Client: The target is a putative bacterial pterin-4-alpha-carbinolamine dehydratase: MARMNERQIAAALRSLRGWKRDGGSFRRTFRRKDFAAAMGFVQSVALLAERMDHHPDIDIRWNTVTLVLSTRSEGGITHRDVDLAERINSLS

The starting nanobody, numbered sequentially along its chain, is: DVQLVESGGGLVQPGGSLRLSCAASESISGIVLMAWYRQGPGEQRELVAVILKDGIADYADSVKGRFTISRDNAKNMVYLLMSNLRPEDTAVYYCNRIYGKPWGQGTQVTVSS

Backbone model:
């Protein structure tokens, strides 16, 4: 499947609690209690991403984790990004 | 852990139509993306159609304009209406959430002249 169009992206975002559109990507920031909790969350995300063979950009700043999802081979957002975002939401 | 049962496959002539059904064991109303896949002999499973929970759909280029995906969240059903079928549409068809596991047994569609 190719890159999603604007209507499809907007519809998906209505169902993706906490995620925002940032150009060609989805972005969400997660705050945890402390650094250890943030790293634990990152590990859960890493295991999920590896299982799906689809990986976010991850920025970790103490207790705050920012995830950015896109499909680089398609130059934008695909259904893979939507599914990963939904599954990440189910971790918390 | 959603178990899925596909049905509605069969033998059909080129140009014919079939409607596939997918019954889910649990509610699908909270699942953002449901999909149909197919796998031809000796091939990898490929994504054919996807549908968001609000009904917006997308299709692989090979089936666009011929196939229609729909979902009935209240009945936990996903459907694939296939029209103007071609021999290359011959495959076992599966429904699932995007990258879901496990897979059902699928339903065989055979298009032959």
């Amino acid at each position: 499947m190719a890159r999603m169009n604007e209507r499809q992206i907007a519809a998906a975002l209505r169902s993706l609690r906490g995620w925002k559109r940032d150009g060609g990507s989805f972005r969400r920031t997660f705050r945890r209690k402390d650094f250890a909790a943030a790293m634990g969350f990152v590990q859960s995300v890493a295991l999920l991403a590896e299982r799906m063979d689809h990986h976010p950009d991850i920025d970790i700043r103490w207790n705050t984790v920012t995830l950015v999802l896109s499909t680089r081979s398609e130059g934008g957002i695909t259904h893979r990004d939507v599914d990963l975002a939904e599954r990440i939401n189910s971790l918390s | 852990d959603v178990q899925l049962v596909e049905s509605g496959g069969g033998l059909v002539q080129p140009g014919g139509s079939l409607r596939l059904s997918c019954a889910a064991s649990e509610s699908i109303s909270g699942i953002v993306l449901m999909a149909w896949y197919r796998q031809g002999p000796g091939e990898q499973r490929e994504l054919v159609a996807v549908i968001l929970k609000d009904g917006i759909a997308d299709y692989a280029d090979s089936v666009k304009g011929r196939f229609t995906i729909s979902r009935d969240n209240a009945k936990n059903m996903v459907y694939l209406l296939m029209s103007n079928l071609r021999p290359e549409d011959t495959a076992v068809y599966y429904c699932n959430r995007i990258y879901g596991k496990p897979w059902g047994q699928g339903t065989q569609v055979t298009v032959s002249s």

Consultant: The structures are computed, and every verdict on binding is a prediction drawn from a modeled interface rather than a measurement.

Client: The first mutant is A57G in the binder's CDR2, where the alanine only grazes target Q8. What happens?

Consultant: It is predicted to bind about as well as the starting design, which stays. Glycine also just brushes Q8, so the lost methyl group probably contributes little.

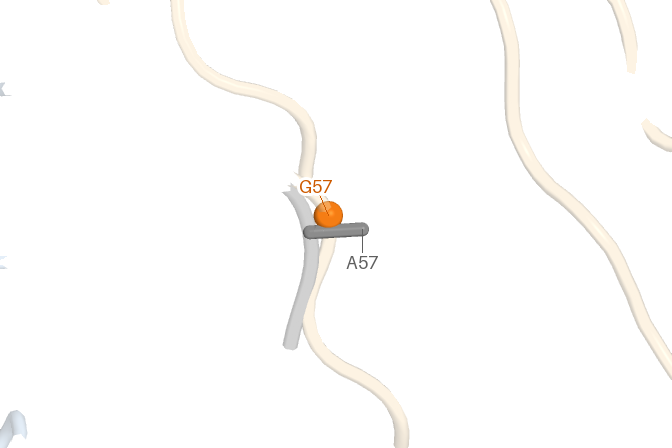
The A57G site, with no target residue near enough to draw; close-ups show old side chains in gray, new ones in orange and target residues in blue. Dashes in these pictures mark polar contacts in a single prediction; the text counts only contacts that most of the models share.

Client: What about V32N with R97Q? In CDR1, V32 rests against target S15 and E86, and its backbone hydrogen-bonds to E86. In CDR3, R97 forms a salt bridge with E86 and lies against the similarly charged target R87.

Consultant: This mutant is predicted to bind far worse, and its placement on the target is uncertain. Disturbing both partners of E86 may be the cause, but neither mutation can be blamed individually.

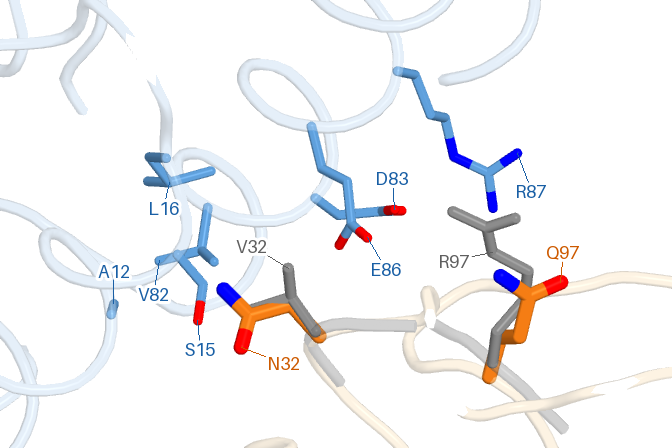
V32N and R97Q with target S15, E86, R87 and nearby residues.

Client: And V32K with D58N? Valine has those same contacts, while D58 in CDR2 sits against target M1, Q8 and H79.

Consultant: Again the prediction is far worse binding, with no reliable docking arrangement. A long, charged lysine may fit poorly in valine's place, though D58N could also contribute.

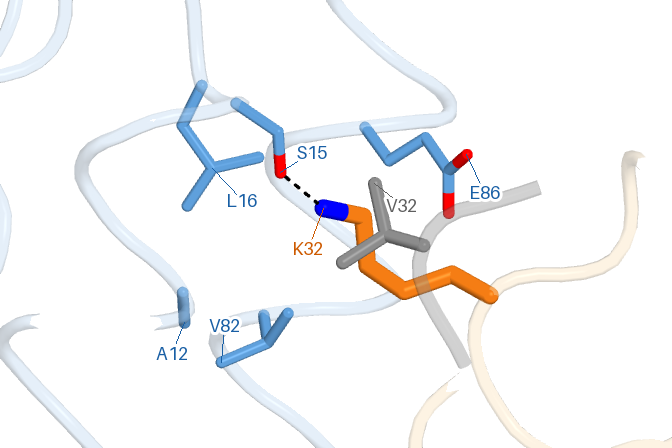
V32K with target A12, S15, L16, V82 and E86.

Client: How does Y59F fare? This CDR2 tyrosine makes only slight contact with target M1.

Consultant: Predicted binding is essentially unchanged. Phenylalanine has no consistent target contact, and the missing hydroxyl seems unimportant. The starting design remains the current lead.

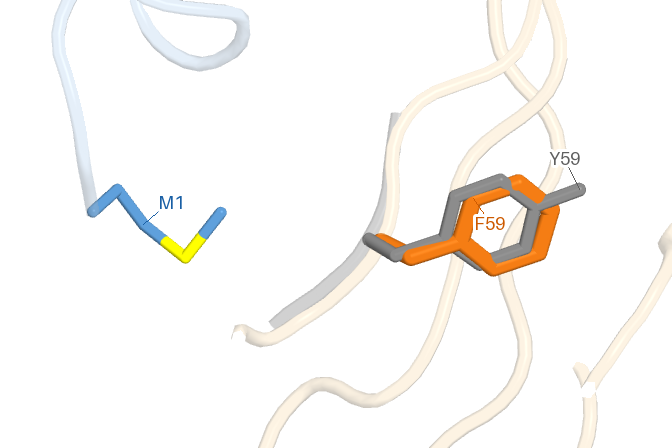
Y59F beside target M1.

Client: Suppose D58I replaces the aspartate that meets target M1, Q8 and H79.

Consultant: That mutant is predicted to bind about the same, so it is not kept. Isoleucine touches target M1, M4 and Q8. Binder L47, a framework residue, reaches H79, and the A57 backbone hydrogen-bonds to Q8, but binder V50 loses H79 and Y99 no longer nestles against target R80. The gains and losses may cancel.

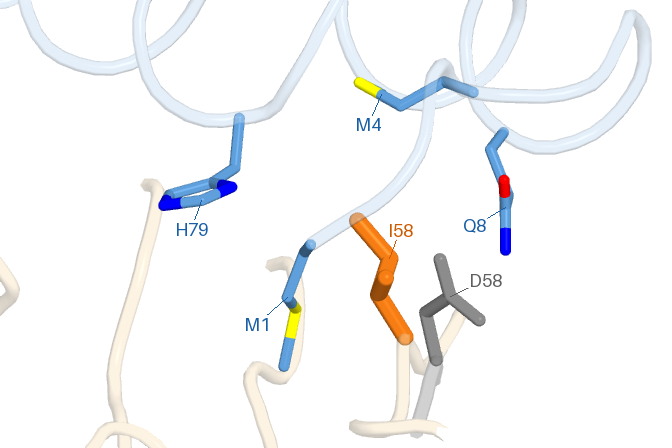
D58I with target M1, M4, Q8 and H79.

Client: Next is I98D in CDR3. The isoleucine leans on target D83, and its backbone hydrogen-bonds to target R87.

Consultant: It is predicted to bind worse, and no dependable binding geometry emerges. Plausibly, aspartate gives up nonpolar contact while bringing a negative charge too near D83.

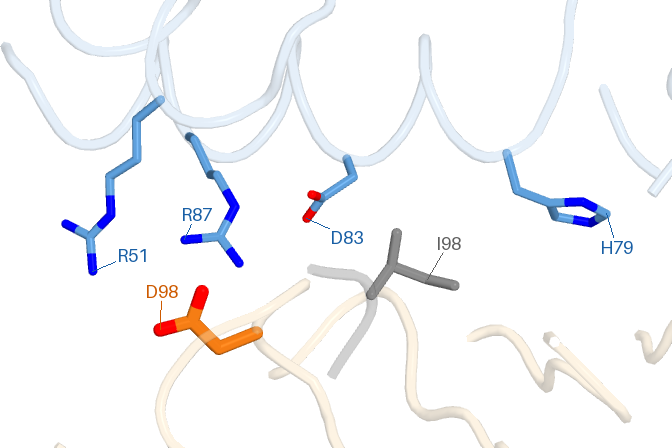
I98D with target R51, H79, D83 and R87.

Client: What of D58N with Y99G? D58 touches target M1, Q8 and H79. Y99, in CDR3, lies against target R80 and D83, hydrogen-bonding to R80 and, through its backbone, to R87.

Consultant: Worse binding is predicted, with the complex too uncertain to read contacts from. Glycine removes the ring and may loosen the loop, but its effect cannot be separated from that of D58N.

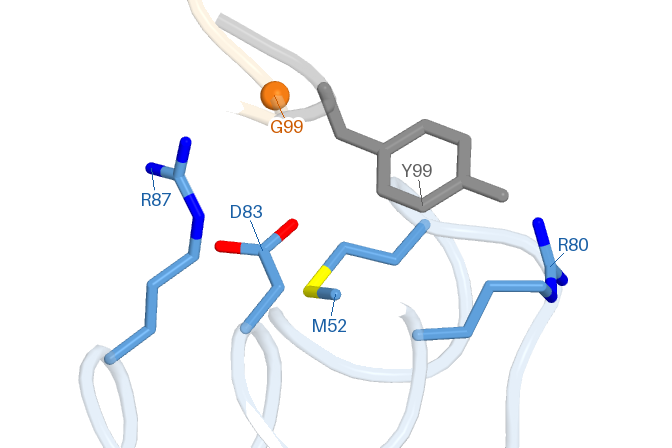
Y99G with target M52, R80, D83 and R87.

Client: And D58Q alone, at that same spot by target M1, Q8 and H79?

Consultant: This one is predicted to bind far better and becomes the current lead. Glutamine keeps M1 and Q8 and hydrogen-bonds to the backbone of target A2 and R3. Binder L47 takes over H79 from V50, and the A57 backbone bonds to Q8. Those shifts also accompany isoleucine, so the likely advantage is an amide long enough to reach the target's N-terminal backbone.

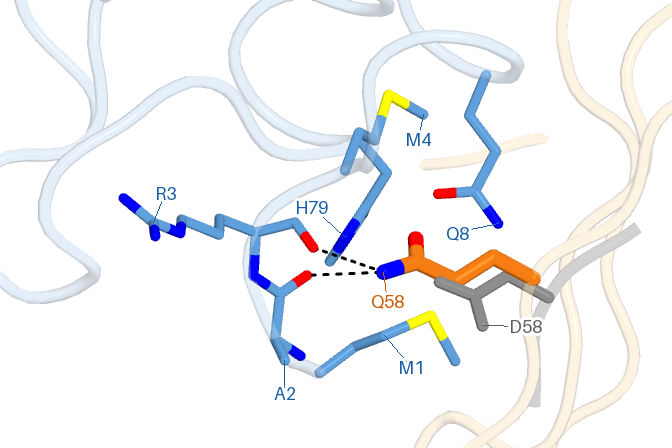
D58Q with target M1, A2, R3, M4, Q8 and H79.

Client: On that lead, what do Y59F and R97Y do together? Y59 skims target M1, and R97 pairs with target E86 near R87.

Consultant: They are predicted to make binding far worse. F59 still skims M1, while Y97 loses the salt bridge and only grazes target D83. Binder V50 regains H79, and I98 rests on R87 but loses H79, D83 and its backbone bond to R87. Since Y59F alone was neutral earlier, R97Y is the likelier cause.

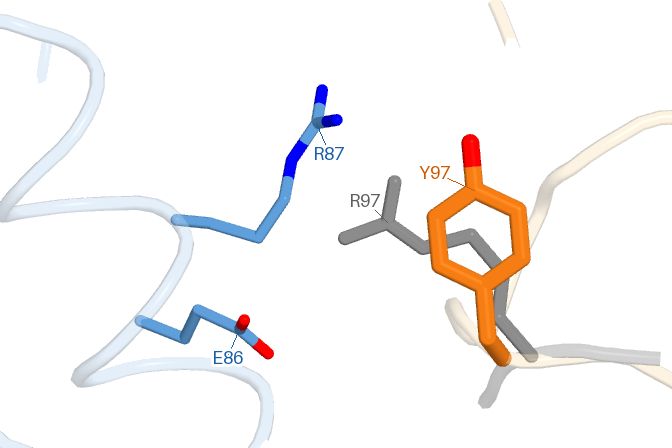
R97Y with target E86 and R87.

Client: Take L33T with D54S. L33 in CDR1 contacts target H79 and V82, and D54 in CDR2 makes a salt bridge with target R14.

Consultant: The pair is predicted to bind far worse, without a trustworthy fit to the target. Threonine offers less nonpolar surface and serine has no charge for R14, so either or both could be responsible.

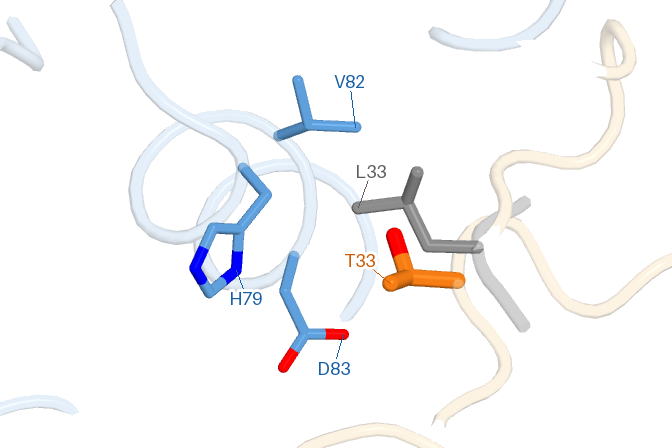
L33T with target H79, V82 and D83.

Client: What about Y99D? In the current lead, the tyrosine touches target M52 and hydrogen-bonds to R80, with its backbone bonded to R87.

Consultant: Binding is predicted to be better, so Y99D joins D58Q in the current lead. Aspartate keeps the backbone bond but drops the M52 and R80 contacts and sits near the negative target D83. These contacts do not explain the gain.

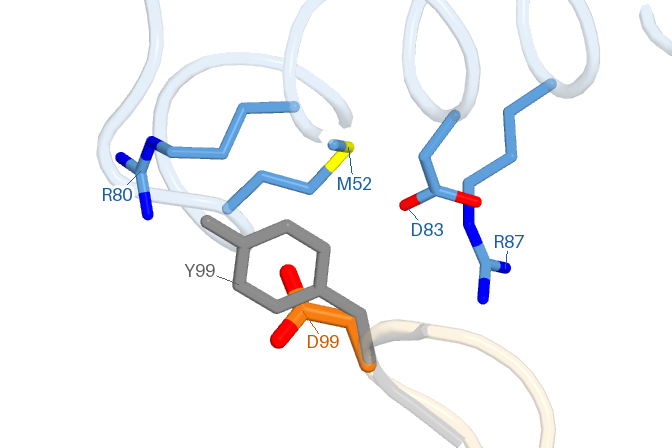
Y99D with target M52, R80, D83 and R87.

Client: R97K keeps the positive charge where arginine pairs with target E86 beside R87. How does it compare?

Consultant: It is predicted to bind worse. Lysine holds no lasting contact with the target, which suggests that the salt bridge needs arginine's reach and broad guanidinium group as well as its charge.

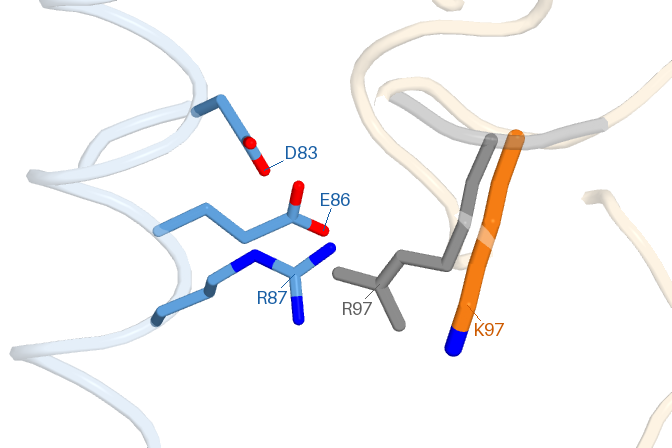
R97K with target D83, E86 and R87.

Client: Now G100D with K101E, both in CDR3. G100 just brushes target R87, and K101 has no stable contact.

Consultant: This mutant is predicted to bind better, and both mutations enter the current lead. D100 forms salt bridges with target R51 and R87, while binder D99 loses both its closeness to D83 and its backbone bond to R87. E101 makes no regular contact. The bridges are an appealing explanation, but the added negative charge from K101E could matter too.

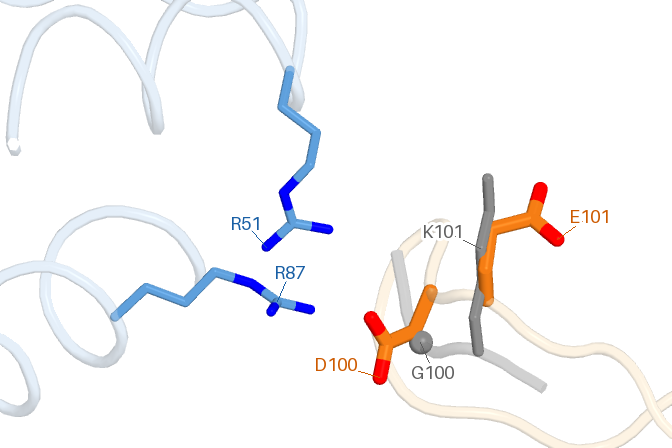
G100D and K101E with target R51 and R87.

Client: What does V50Y do in CDR2, where valine sits against target M1?

Consultant: Far worse binding is the prediction. Tyrosine touches M1 and H79, binder L52 gains target Q8, and Q58 trades its close fit against Q8 for a hydrogen bond. D100 also loses its bridge to target R51. The bulky ring may nudge the whole binder out of position.

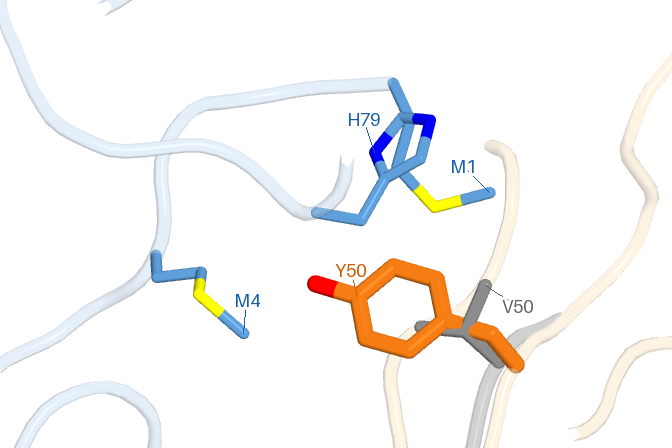
V50Y with target M1, M4 and H79.

Client: And Q58D, restoring the original residue? Glutamine currently touches target M1 and Q8 and bonds to the A2 backbone.

Consultant: The reversal is predicted to bind far worse. Aspartate touches and hydrogen-bonds to Q8 but loses M1 and A2. That supports the idea that glutamine's length and hydrogen-bond donor suit the target's N-terminus.

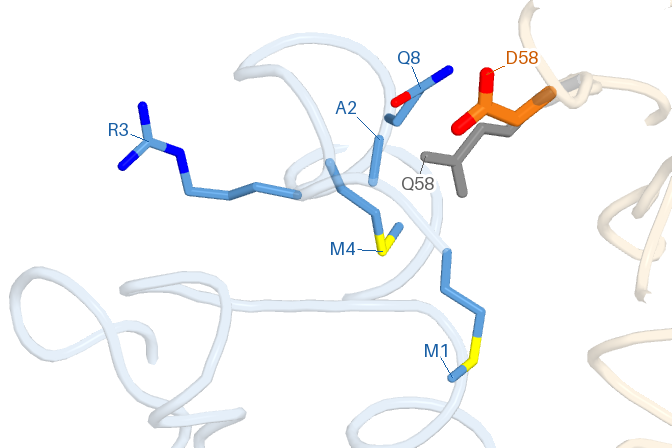
Q58D with target M1, A2, R3, M4 and Q8.

Client: Consider R97S with D100W. R97 bridges to target E86, and D100 to target R51 and R87.

Consultant: Together they are predicted to bind far worse. Serine only skims target D83 and R87. Tryptophan lies against target L48, R51 and R87, with a backbone hydrogen bond to R51. That contact apparently cannot replace the lost salt bridges, though each mutation's share is unknown.

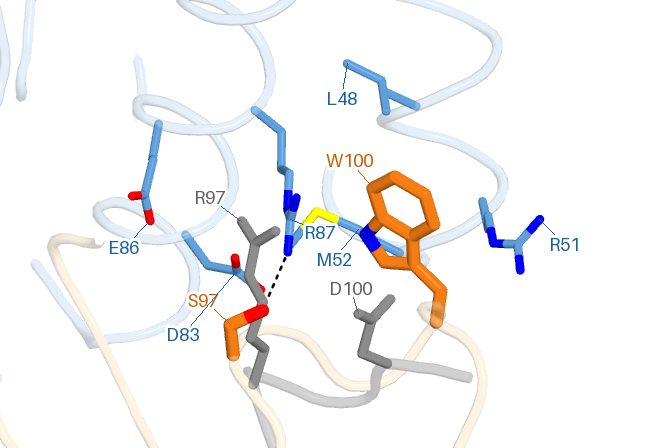
R97S and D100W with target L48, R51, E86, R87 and nearby residues.

Client: How about G30D with Q58F? G30 in CDR1 grazes target E86, while Q58 meets target M1, Q8 and the A2 backbone.

Consultant: Predicted binding is far worse. D30 still grazes E86, and F58 contacts target M1, M4, Q8 and H79 but cannot bond to A2. Binder L33 gains target D83, D99 comes near that like charge, and the A57 bond to Q8 and the D100 bridge to R51 disappear. Losing the amide may hurt, as may placing an acid near E86.

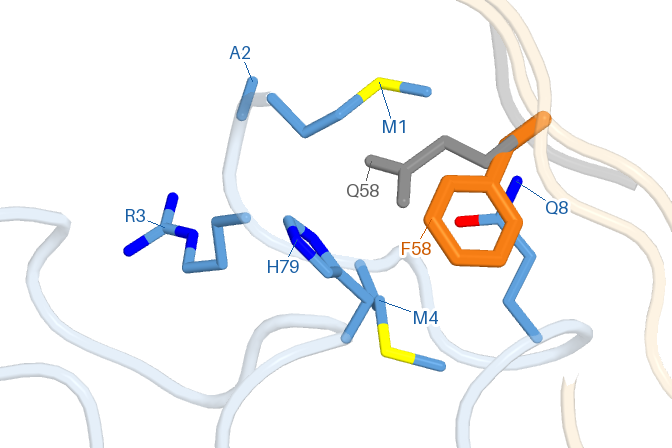
Q58F with target M1, A2, R3, M4, Q8 and H79.

Client: What happens with R97Y by itself, replacing the arginine paired with target E86?

Consultant: It is predicted to bind far worse. Tyrosine finds no steady partner, and binder V50 loses target M1. With the mutation isolated, the missing salt bridge is the most plausible reason.

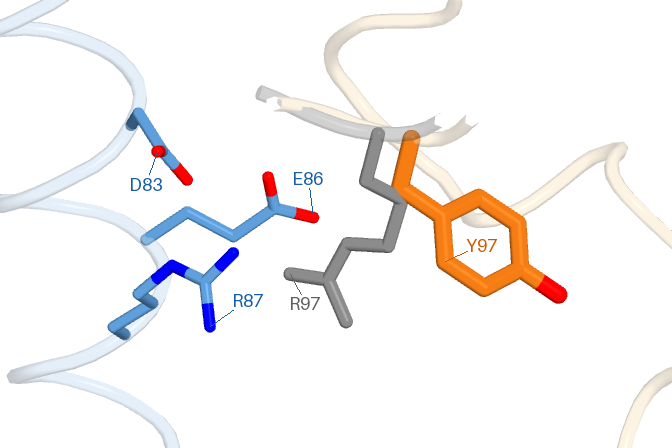
R97Y with target D83, E86 and R87.

Client: And V32L? Valine rests on target S15 and E86, with its backbone bonded to E86.

Consultant: The mutant is predicted to bind worse. Leucine keeps those contacts and adds target L16 and V82, while binder L33 gains D83 and K53 loses S15. The larger side chain may displace its neighbors, but the contacts give no clear explanation.

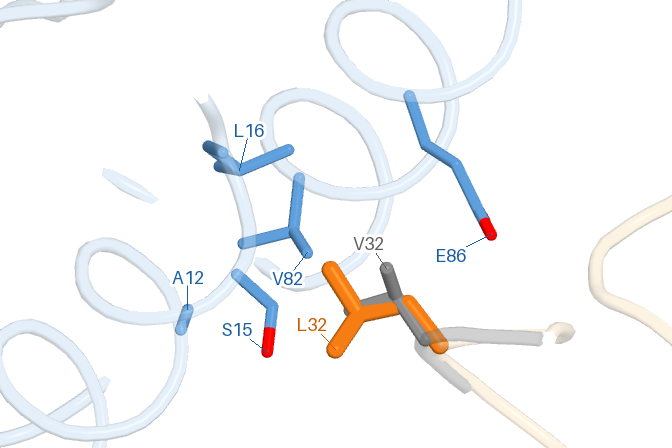
V32L with target A12, S15, L16, V82 and E86.

Client: Which design is best overall, and what does this target want?

Consultant: The best carries D58Q, Y99D, G100D and K101E. It has a confidently modeled interface and is predicted to bind far better than the start. Its sequence is: DVQLVESGGGLVQPGGSLRLSCAASESISGIVLMAWYRQGPGEQRELVAVILKDGIAQYADSVKGRFTISRDNAKNMVYLLMSNLRPEDTAVYYCNRIDDEPWGQGTQVTVSS

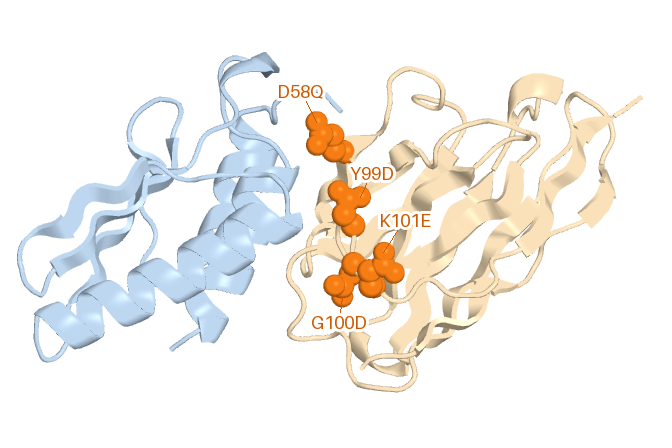
The final complex, with the target pale blue, the binder pale orange and side chains that differ from the start as orange spheres.

Consultant: The predictions favor glutamine at binder position 58, reaching the target's N-terminal backbone, and arginine at 97, paired with target E86. They also favor an acidic stretch at 99 to 101, with D100 facing target R51 and R87, although the benefit of D99 is unexplained and 100 and 101 improved only as a pair.

Nonpolar side chains of modest size suit the other tested contacts: V32 against target S15 and E86, V50 against M1, and I98 against H79 and D83. L33 by target H79 and V82, and D54 opposite R14, look worth keeping, though they were only changed together. Positions 57 and 59 tolerate the small changes tried. The predictions argue against extra bulk at 32 or 50, aspartate at 58 or 98, and replacing R97, even with lysine. Touching more of the target does not by itself improve predicted binding.